# Side-chain preferences of an antibody Fv against a DUF2188 domain

The surface covered by the antibody on this target, a DUF2188 domain-containing protein from Cytophagales, comprised one face of a helix, the loop that followed it and the edge of a β-strand. No experiment was performed, and all structures and effects on binding were computational predictions.

Target sequence: MAQYQLVEKHTIEHHNEYYEVRTTQNDDQSKSLFFTTNEENLEEVAAAIVAEHLPGSKHWTVIPHRKDS

Starting Fv: VH: QVQLVESGGGVVRPGRSLRLSCAASGFTFSSYYMNWVRQAPGKGLEWVAYILIGGSLKYYRDSVKGRFTISRDDSKNTLYLQMNSLRTEDTAVYYCARSFLVSNGYDFAIVGFDVWGLGTTVTVSS VL: DIVMTQSPLSLSVTPGEPASISCRSSQSVLDSSGLNYLDWYLQKPGHSPQLLIYLASNRFSGVPDRFSGSGSGTEYTLKISRVEAEDVGVYYCMQPITFKATFGQGTKLEIK

A model of the two together, with the target as the first chain:
Amino acid sequence: MAQYQLVEKHTIEHHNEYYEVRTTQNDDQSKSLFFTTNEENLEEVAAAIVAEHLPGSKHWTVIPHRKDS
Amino acid sequence: QVQLVESGGGVVRPGRSLRLSCAASGFTFSSYYMNWVRQAPGKGLEWVAYILIGGSLKYYRDSVKGRFTISRDDSKNTLYLQMNSLRTEDTAVYYCARSFLVSNGYDFAIVGFDVWGLGTTVTVSS
Amino acid sequence: DIVMTQSPLSLSVTPGEPASISCRSSQSVLDSSGLNYLDWYLQKPGHSPQLLIYLASNRFSGVPDRFSGSGSGTEYTLKISRVEAEDVGVYYCMQPITFKATFGQGTKLEIK
């Protein structure tokens, strides 16, 4: 079972590194969830997030976010 | 080597129940969406049921809703199909199939079925 | 449900000659991201199905390059550039654009 923690959008500024799972829904509107993980296999983590929290989605993008110079 | 092996098929009368099992090996079973697909004698392929990672959401073809239940036990690497109230039209070879997740790095799509089992035969006759 | 219609339903081909199989869907299987959700499978006699082509045009690992897929929206084609004896079997198209997948009727390929 892939391990991750969801991050609320308003607390994102407290994270130096996080990821976004972005999906397209039926009406062409995207939805996003934000998360952190210590696991290196982002494919498995993202698939688990989509299955649990965005189960209507067949296609998604994982976008890394990093606070740096 | 990635492998799926079905079991639990047999000959039963209409109205009876059977439970099919699919043993998975050679891959991380808990990370994959899983399916049952059947084929009646001399006929084409017919998707039956779909279960997501974690097992919280399930989809069924209309003709089996309310009678069949797909489930998974990730600790045993096993997919199940509980078939209740069996009908003669349920006679088929039943395959388990692994959903194919295509990746190009950060873009992912769930497409068809990249690994198939050997099949188990269910015959429902009076 | 999305109905998948194959043509022809049976095909007899001289070894070394090309073959072409069509698949039409009752609704578009092109998603908003531009992906064509259309697979091709081969079921050889006495065997389980095997994936040949996914997302309309991508060959699955280990599939010979004489197999190619094309199409968009509602019309898709599988081509075999030079048919070999090992290509005998039933070919199915299938749409996975929804979780309720549907298959075409199948096209039986035989050697003349």
């Amino acid at each position: 079972m892939a391990q991750y923690q969801l991050v609320e959008k308003h607390t994102i500024e407290h994270h130096n590194e996080y990821y976004e799972v972005r999906t397209t829904q039926n009406d062409d509107q995207s939805k996003s969830l934000f998360f952190t993980t210590n696991e290196e296999n982002l494919e498995e983590v993202a698939a688990a997030i989509v299955a649990e929290h965005l189960p209507g989605s067949k296609h998604w993008t994982v976008i890394p976010h990093r606070k740096d110079s | 080597q990635v492998q799926l092996v079905e079991s639990g098929g047999g000959v039963v009368r209409p109205g009876r129940s059977l439970r099919l099992s699919c043993a998975a090996s050679g891959f991380t079973f808990s990370s994959y969406y899983m399916n049952w697909v059947r084929q009646a004698p001399g006929k084409g392929l017919e998707w039956v049921a779909y279960i997501l990672i974690g097992g919280s959401l399930k989809y069924y073809r209309d003709s089996v809703k309310g009678r069949f239940t797909i489930s998974r036990d990730d600790s045993k690497n096993t997919l199940y199909l509980q078939m209740n109230s069996l009908r003669t039209e349920d006679t088929a070879v039943y395959y388990c199939a692994r959903s194919f997740l295509v990746s190009n790095g950060y873009d992912f799509a769930i497409v068809g079925f990249d690994v198939w089992g050997l099949g188990t035969t269910v015959t429902v006759s009076s | 449900d999305i109905v998948m219609t194959q043509s022809p339903l049976s095909l007899s081909v001289t070894p070394g000659e090309p073959a072409s199989i069509s698949c039409r869907s009752s609704q578009s299987v092109l998603d908003s991201s531009g992906l064509n959700y259309l697979d091709w499978y081969l079921q050889k006699p006495g065997h389980s199905p095997q994936l040949l082509i996914y997302l309309a045009s991508n060959r699955f690992s280990g599939v010979p390059d004489r197999f190619s897929g094309s199409g968009s929206g509602t019309e898709y084609t599988l081509k075999i550039s030079r048919v070999e004896a090992e290509d005998v079997g039933v070919y199915y198209c299938m749409q996975p654009i929804t979780f309720k997948a549907t298959f075409g009727q199948g096209t039986k390929l035989e050697i003349k």

Residues were numbered sequentially along each chain. Those marked VH or VL belong to the antibody, and unmarked residues to the target. Each variant was compared with the parent sequence, meaning the best design up to that point.

## The helix face and the loop beyond it

In the variant VH I53W + VH I110W, predicted affinity fell steeply. VH Ile53 of CDR-H2 had rested against Ala47 and Ala51 of the helix, while VH Ile110 of CDR-H3 had lain against Lys58 and Trp60, sharing a main-chain hydrogen bond with the lysine. The variant could not be placed reliably on the target. Tryptophan may have been too bulky at either site, but the swaps were not separated.

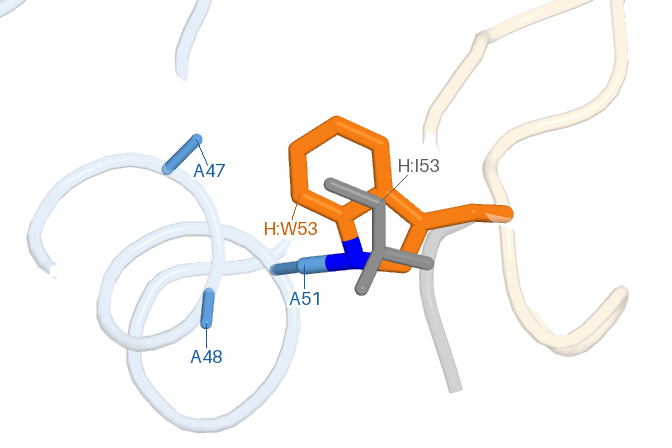
The VH I53W swap beside Ala47, Ala48 and Ala51, with the old side chain in gray, the new one in orange and target residues in blue. Throughout, dashed lines are the polar contacts of just the one model drawn; the description keeps to bonds found in a majority of the models.

VH Y33G + VH L52K was computed to be strongly unfavorable. In the parent sequence, VH Tyr33 and VH Leu52 together covered Ala51, and the leucine also reached Pro55. No dependable complex emerged, although removing an aromatic ring and bringing in a charge would plausibly suit this nonpolar patch poorly.

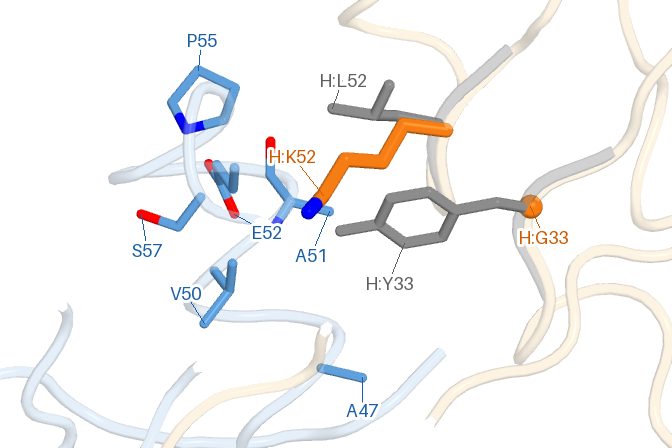
VH Y33G + VH L52K superimposed on the parent pose, near Ala47, Ala51, Glu52 and Pro55.

## CDR-H3 along the strand edge

With VH A109L, the modelled interaction got weaker. VH Ala109 had only grazed Lys58 and His59, but its neighbors on either side were hydrogen-bonded to the target's backbone. The leucine's position remained uncertain; one reading is that a larger side chain crowded this close pairing of main chains.

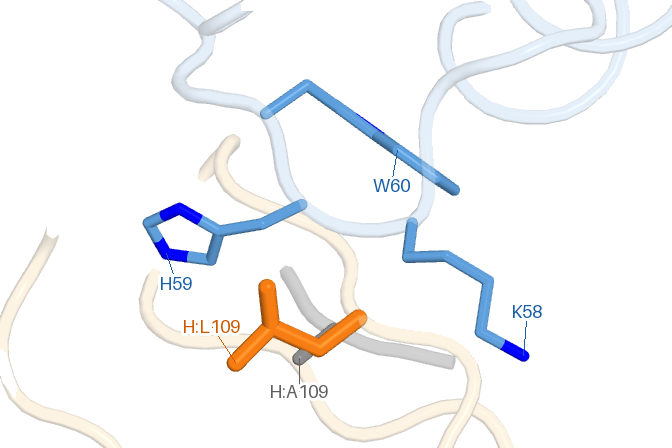
VH A109L overlaid on the parent pose, with Lys58, His59 and Trp60.

Predicted affinity fell with the charge reversal VH D107K. VH Asp107 had formed a hydrogen bond with Thr61. Lysine is longer, and its charged amine cannot accept a hydrogen bond, which may explain the result, although no trustworthy pose was available to confirm it.

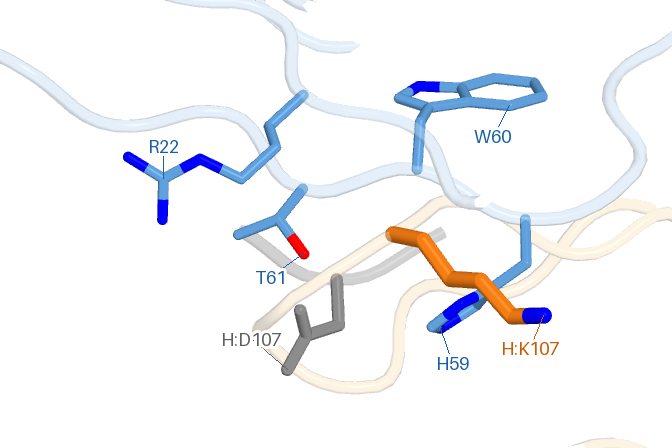
VH D107K placed on the parent pose, among Arg22, His59, Trp60 and Thr61.

The pair VH D107Y + VL S32Y was computed to be unfavorable. It removed the same aspartate from beside Thr61 and put a ring in place of VL Ser32, which had made only glancing contact with Thr24 and Asp28. Neither tyrosine could be located with confidence. Together with the lysine variant, this was consistent with a preference for a short acidic residue at VH 107, though the VL swap may have contributed.

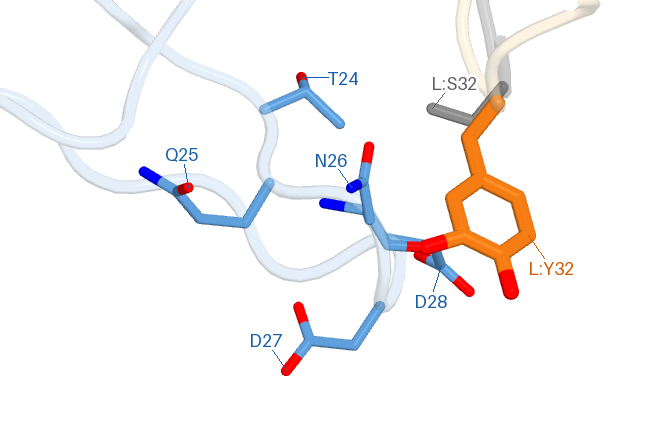
VL S32Y next to the target loop from Thr24 to Asp28.

For VH L101Y + VL I97Y, the modelled interaction became much weaker. VH Leu101 had nestled against Glu43 and Trp60, whereas VL Ile97 had scarcely reached Lys58. The binding geometry was left unresolved. A rigid ring may not have fitted the leucine's space, but either tyrosine could have been responsible.

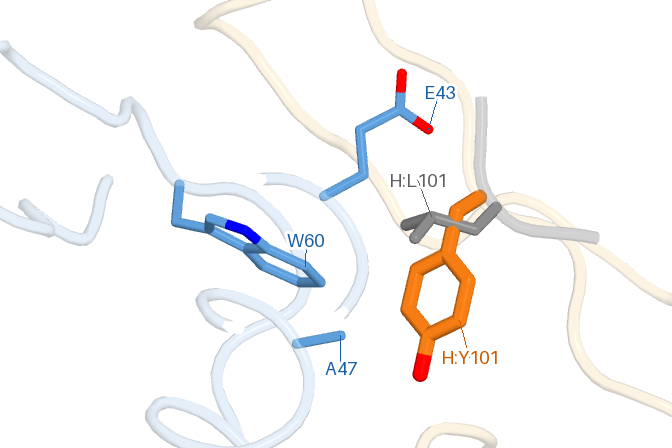
VH L101Y shown with Glu43, Ala47 and Trp60.

VH L101F + VH Y106G lowered predicted affinity. Besides replacing the leucine against Trp60, it altered VH Tyr106, whose main chain had been hydrogen-bonded to that of Val62. Glycine can make such a bond, but its flexibility may have loosened the loop, and phenylalanine again placed a ring at VH 101. With both changed and no reliable structure, these explanations could not be distinguished.

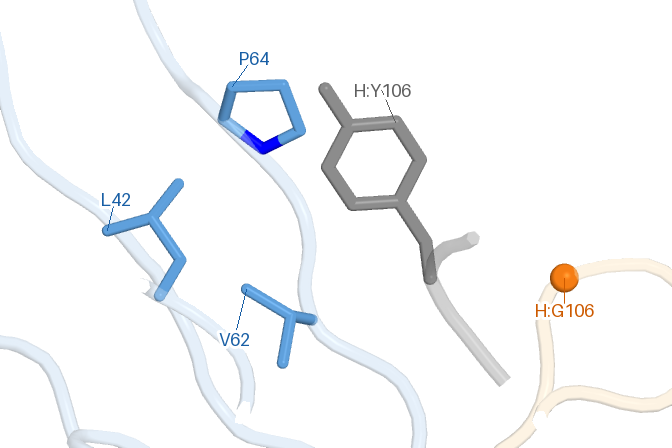
VH Y106G near Leu42, Val62 and Pro64.

A large fall in predicted affinity followed VH F108Q + VL Y37Q. VH Phe108 had pressed against Glu43, Trp60 and Val62 while pairing with the backbone of Trp60; VL Tyr37 had merely brushed Lys58 and His59. The variant had no well-defined binding mode. Exchanging the well-packed phenyl ring for a polar amide seemed the likelier cause, although it was not tested alone. The starting Fv therefore remained the parent sequence.

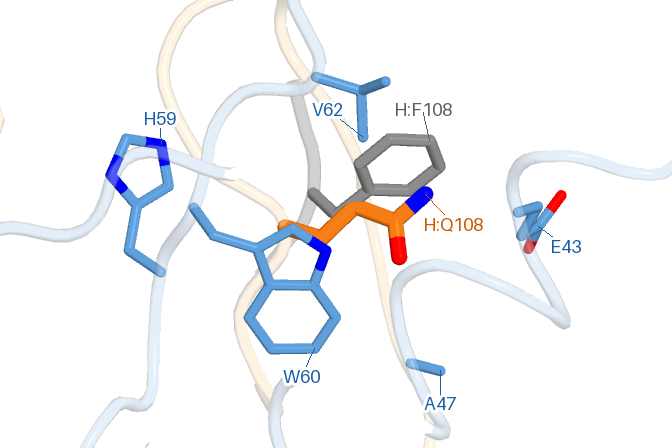
VH F108Q superimposed on the parent pose, with Glu43, Ala47, Trp60 and Val62.

## The stretch from Lys58 to Pro64

The swap VH I110L raised predicted affinity. Like the isoleucine, VH Leu110 lay against Lys58 and Trp60 and made the main-chain hydrogen bond to Lys58, so its contacts did not explain the gain. Moving the side-chain branch one carbon away from the backbone may have eased the fit. This variant became the parent sequence.

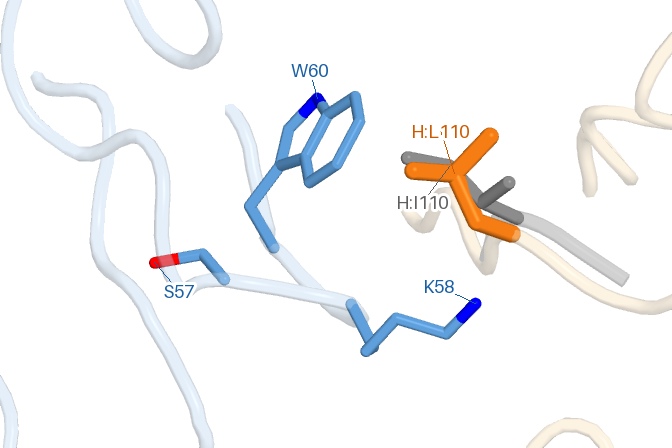
VH I110L beside Ser57, Lys58 and Trp60.

VH L110I + VL L35I was computed to be highly unfavorable. The restored VH Ile110 kept its backbone bond and its contact with Trp60 but no longer packed against Lys58, which VL Tyr37 now met. VL Ile35 touched His59 as the leucine had, yet the hydrogen bond from VL Ser33 to His59 disappeared. Because the loss appeared to exceed the earlier gain at VH 110, the β-branched residue in CDR-L1 probably added a cost of its own. Neither swap was kept.

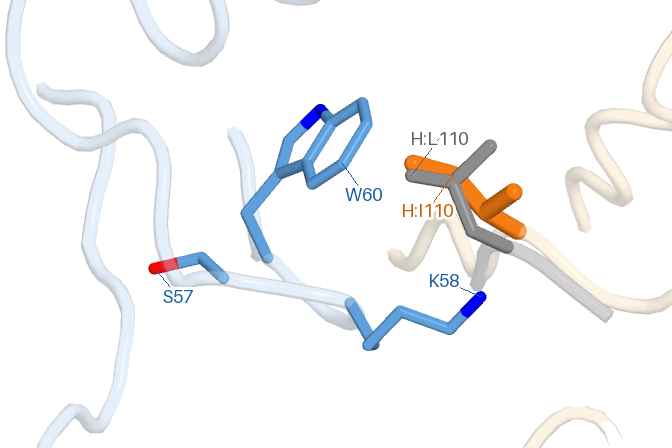
VH L110I with Ser57, Lys58 and Trp60.

The modelled interaction weakened sharply with VH L101W + VH Y106Q. In the parent sequence, VH Leu101 contacted Glu43 and Trp60, and VH Tyr106 now lay across Val62 and Pro64 in addition to making its backbone bond. The new residues could not be positioned reliably. Every aromatic tried at VH 101 had accompanied a loss, suggesting limited room there, but each had come with a second swap.

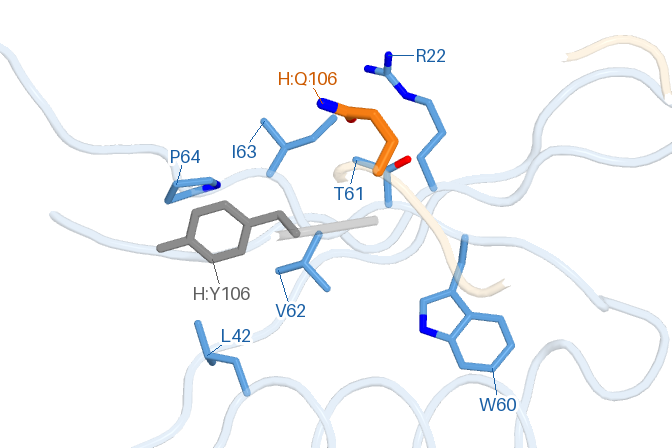
VH Y106Q overlaid on the parent pose, near Leu42 and the strand from Trp60 to Pro64.

## CDR-H2 and the VL loops

VH L52V + VL P96D was computed to be favorable. The shorter VH Val52 stayed on Ala51 but gave up Pro55. VL Asp96 preserved the hydrogen bond that the proline's backbone had made to Lys58 and added a salt bridge with that lysine. Lys58 also gained packing from VL Tyr37 and a further hydrogen bond from the backbone of VH Leu110. Charge pairing offered the most plausible explanation, although neither swap was isolated, and both were carried forward.

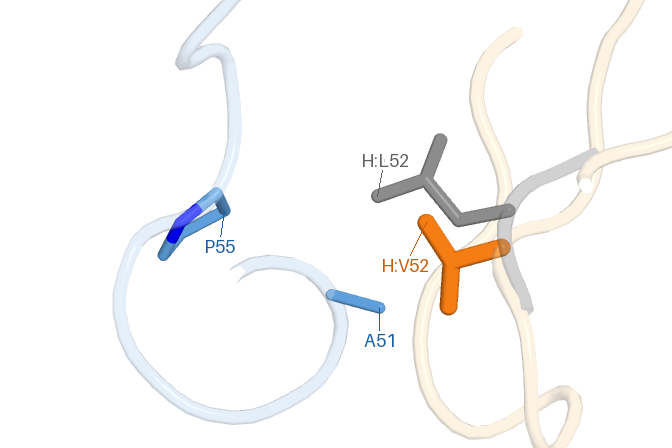
VH L52V beside Ala51 and Pro55.

Predicted affinity rose with VL S33D. The serine had been hydrogen-bonded to His59; the aspartate maintained that bond and also packed against Thr24 and His59. Nearby, VH Ala109 settled against His59 and VL Phe99 against Ser57. A carboxylate is a stronger acceptor than a hydroxyl and may have held the imidazole ring more firmly. The swap joined the parent sequence.

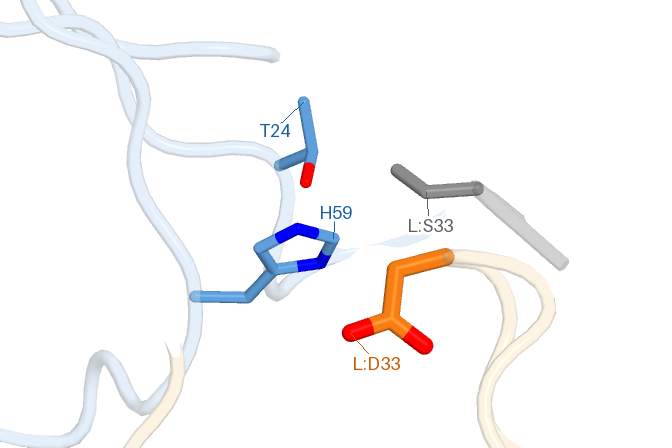
VL S33D with Thr24 and His59.

## The two ends of the paired CDR-H3 segment

With VH Y106V, the modelled interaction got weaker. The valine retained the main-chain hydrogen bond to Val62 but lost the tyrosine's packing against Val62 and Pro64. This single swap suggested that backbone pairing was only part of the position's contribution, in keeping with the glycine and glutamine variants. The tyrosine was retained.

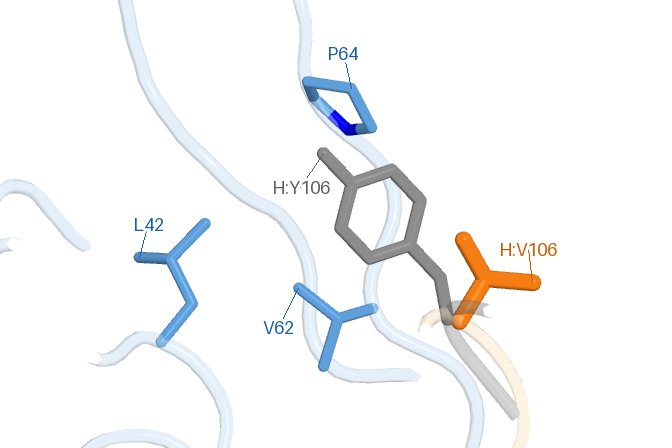
VH Y106V near Leu42, Val62 and Pro64.

VH L110R brought a steep fall in predicted affinity. The arginine reproduced the leucine's backbone bonds to Lys58 and its contact with Trp60. The losses appeared at the helix, where VH Val52 left Ala51, VH Ile53 left Ala48, and VH Ser56 lost a hydrogen bond to Glu52. Accommodating a long cationic chain near Lys58 may have shifted the Fv enough to loosen CDR-H2, and the swap was not kept.

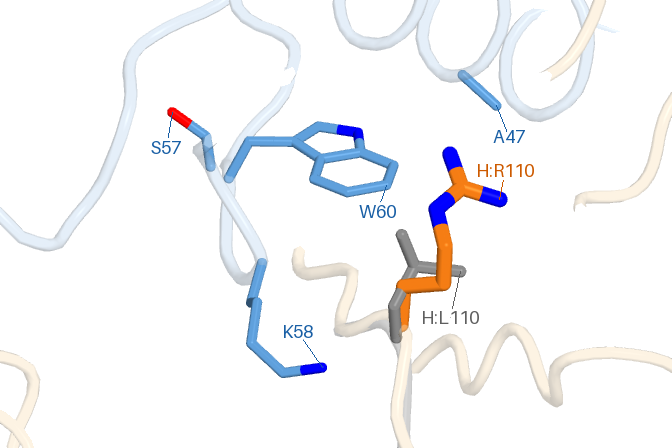
VH L110R among Ala47, Ser57, Lys58 and Trp60.

## The interface as a whole

The best design carried VH L52V + VH I110L + VL S33D + VL P96D. Its predicted affinity was far above that of the starting Fv, and its interface was modelled with confidence.

Final Fv: VH: QVQLVESGGGVVRPGRSLRLSCAASGFTFSSYYMNWVRQAPGKGLEWVAYIVIGGSLKYYRDSVKGRFTISRDDSKNTLYLQMNSLRTEDTAVYYCARSFLVSNGYDFALVGFDVWGLGTTVTVSS VL: DIVMTQSPLSLSVTPGEPASISCRSSQSVLDSDGLNYLDWYLQKPGHSPQLLIYLASNRFSGVPDRFSGSGSGTEYTLKISRVEAEDVGVYYCMQDITFKATFGQGTKLEIK

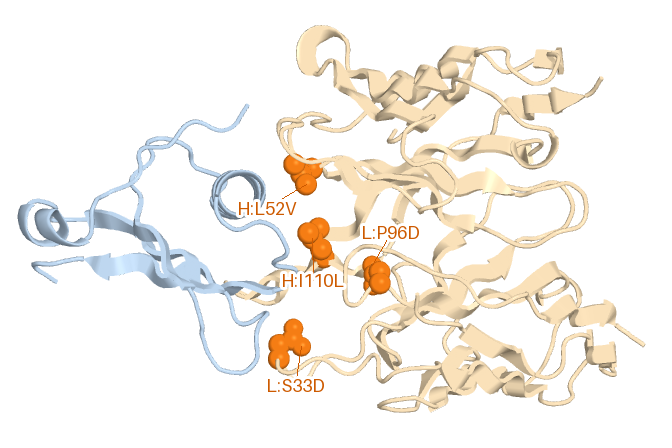
The final complex, with the target in pale blue, the Fv in pale orange and side chains that differ from the start as orange spheres.

The predictions favored a binder that paired its CDR-H3 backbone with Lys58, Trp60 and Val62 and covered that strand with closely fitting side chains: leucine at VH 101 and VH 110, phenylalanine at VH 108 and tyrosine at VH 106. On the helix, they favored tyrosine at VH 33 and modest aliphatic residues at VH 52 and VH 53 over the alanines. Short acidic side chains suited the polar sites, with VL Asp96 at Lys58, VL Asp33 at His59, and VH Asp107 at His59 and Thr61.

Single swaps argued against positive charge at VH 107 or VH 110, isoleucine at VH 110, added bulk at VH 109 and a small side chain at VH 106. With less certainty, paired swaps argued against aromatic rings at VH 53 or VH 101, loss of the ring at VH 33 or VH 108, lysine at VH 52 and β-branching at VL 35.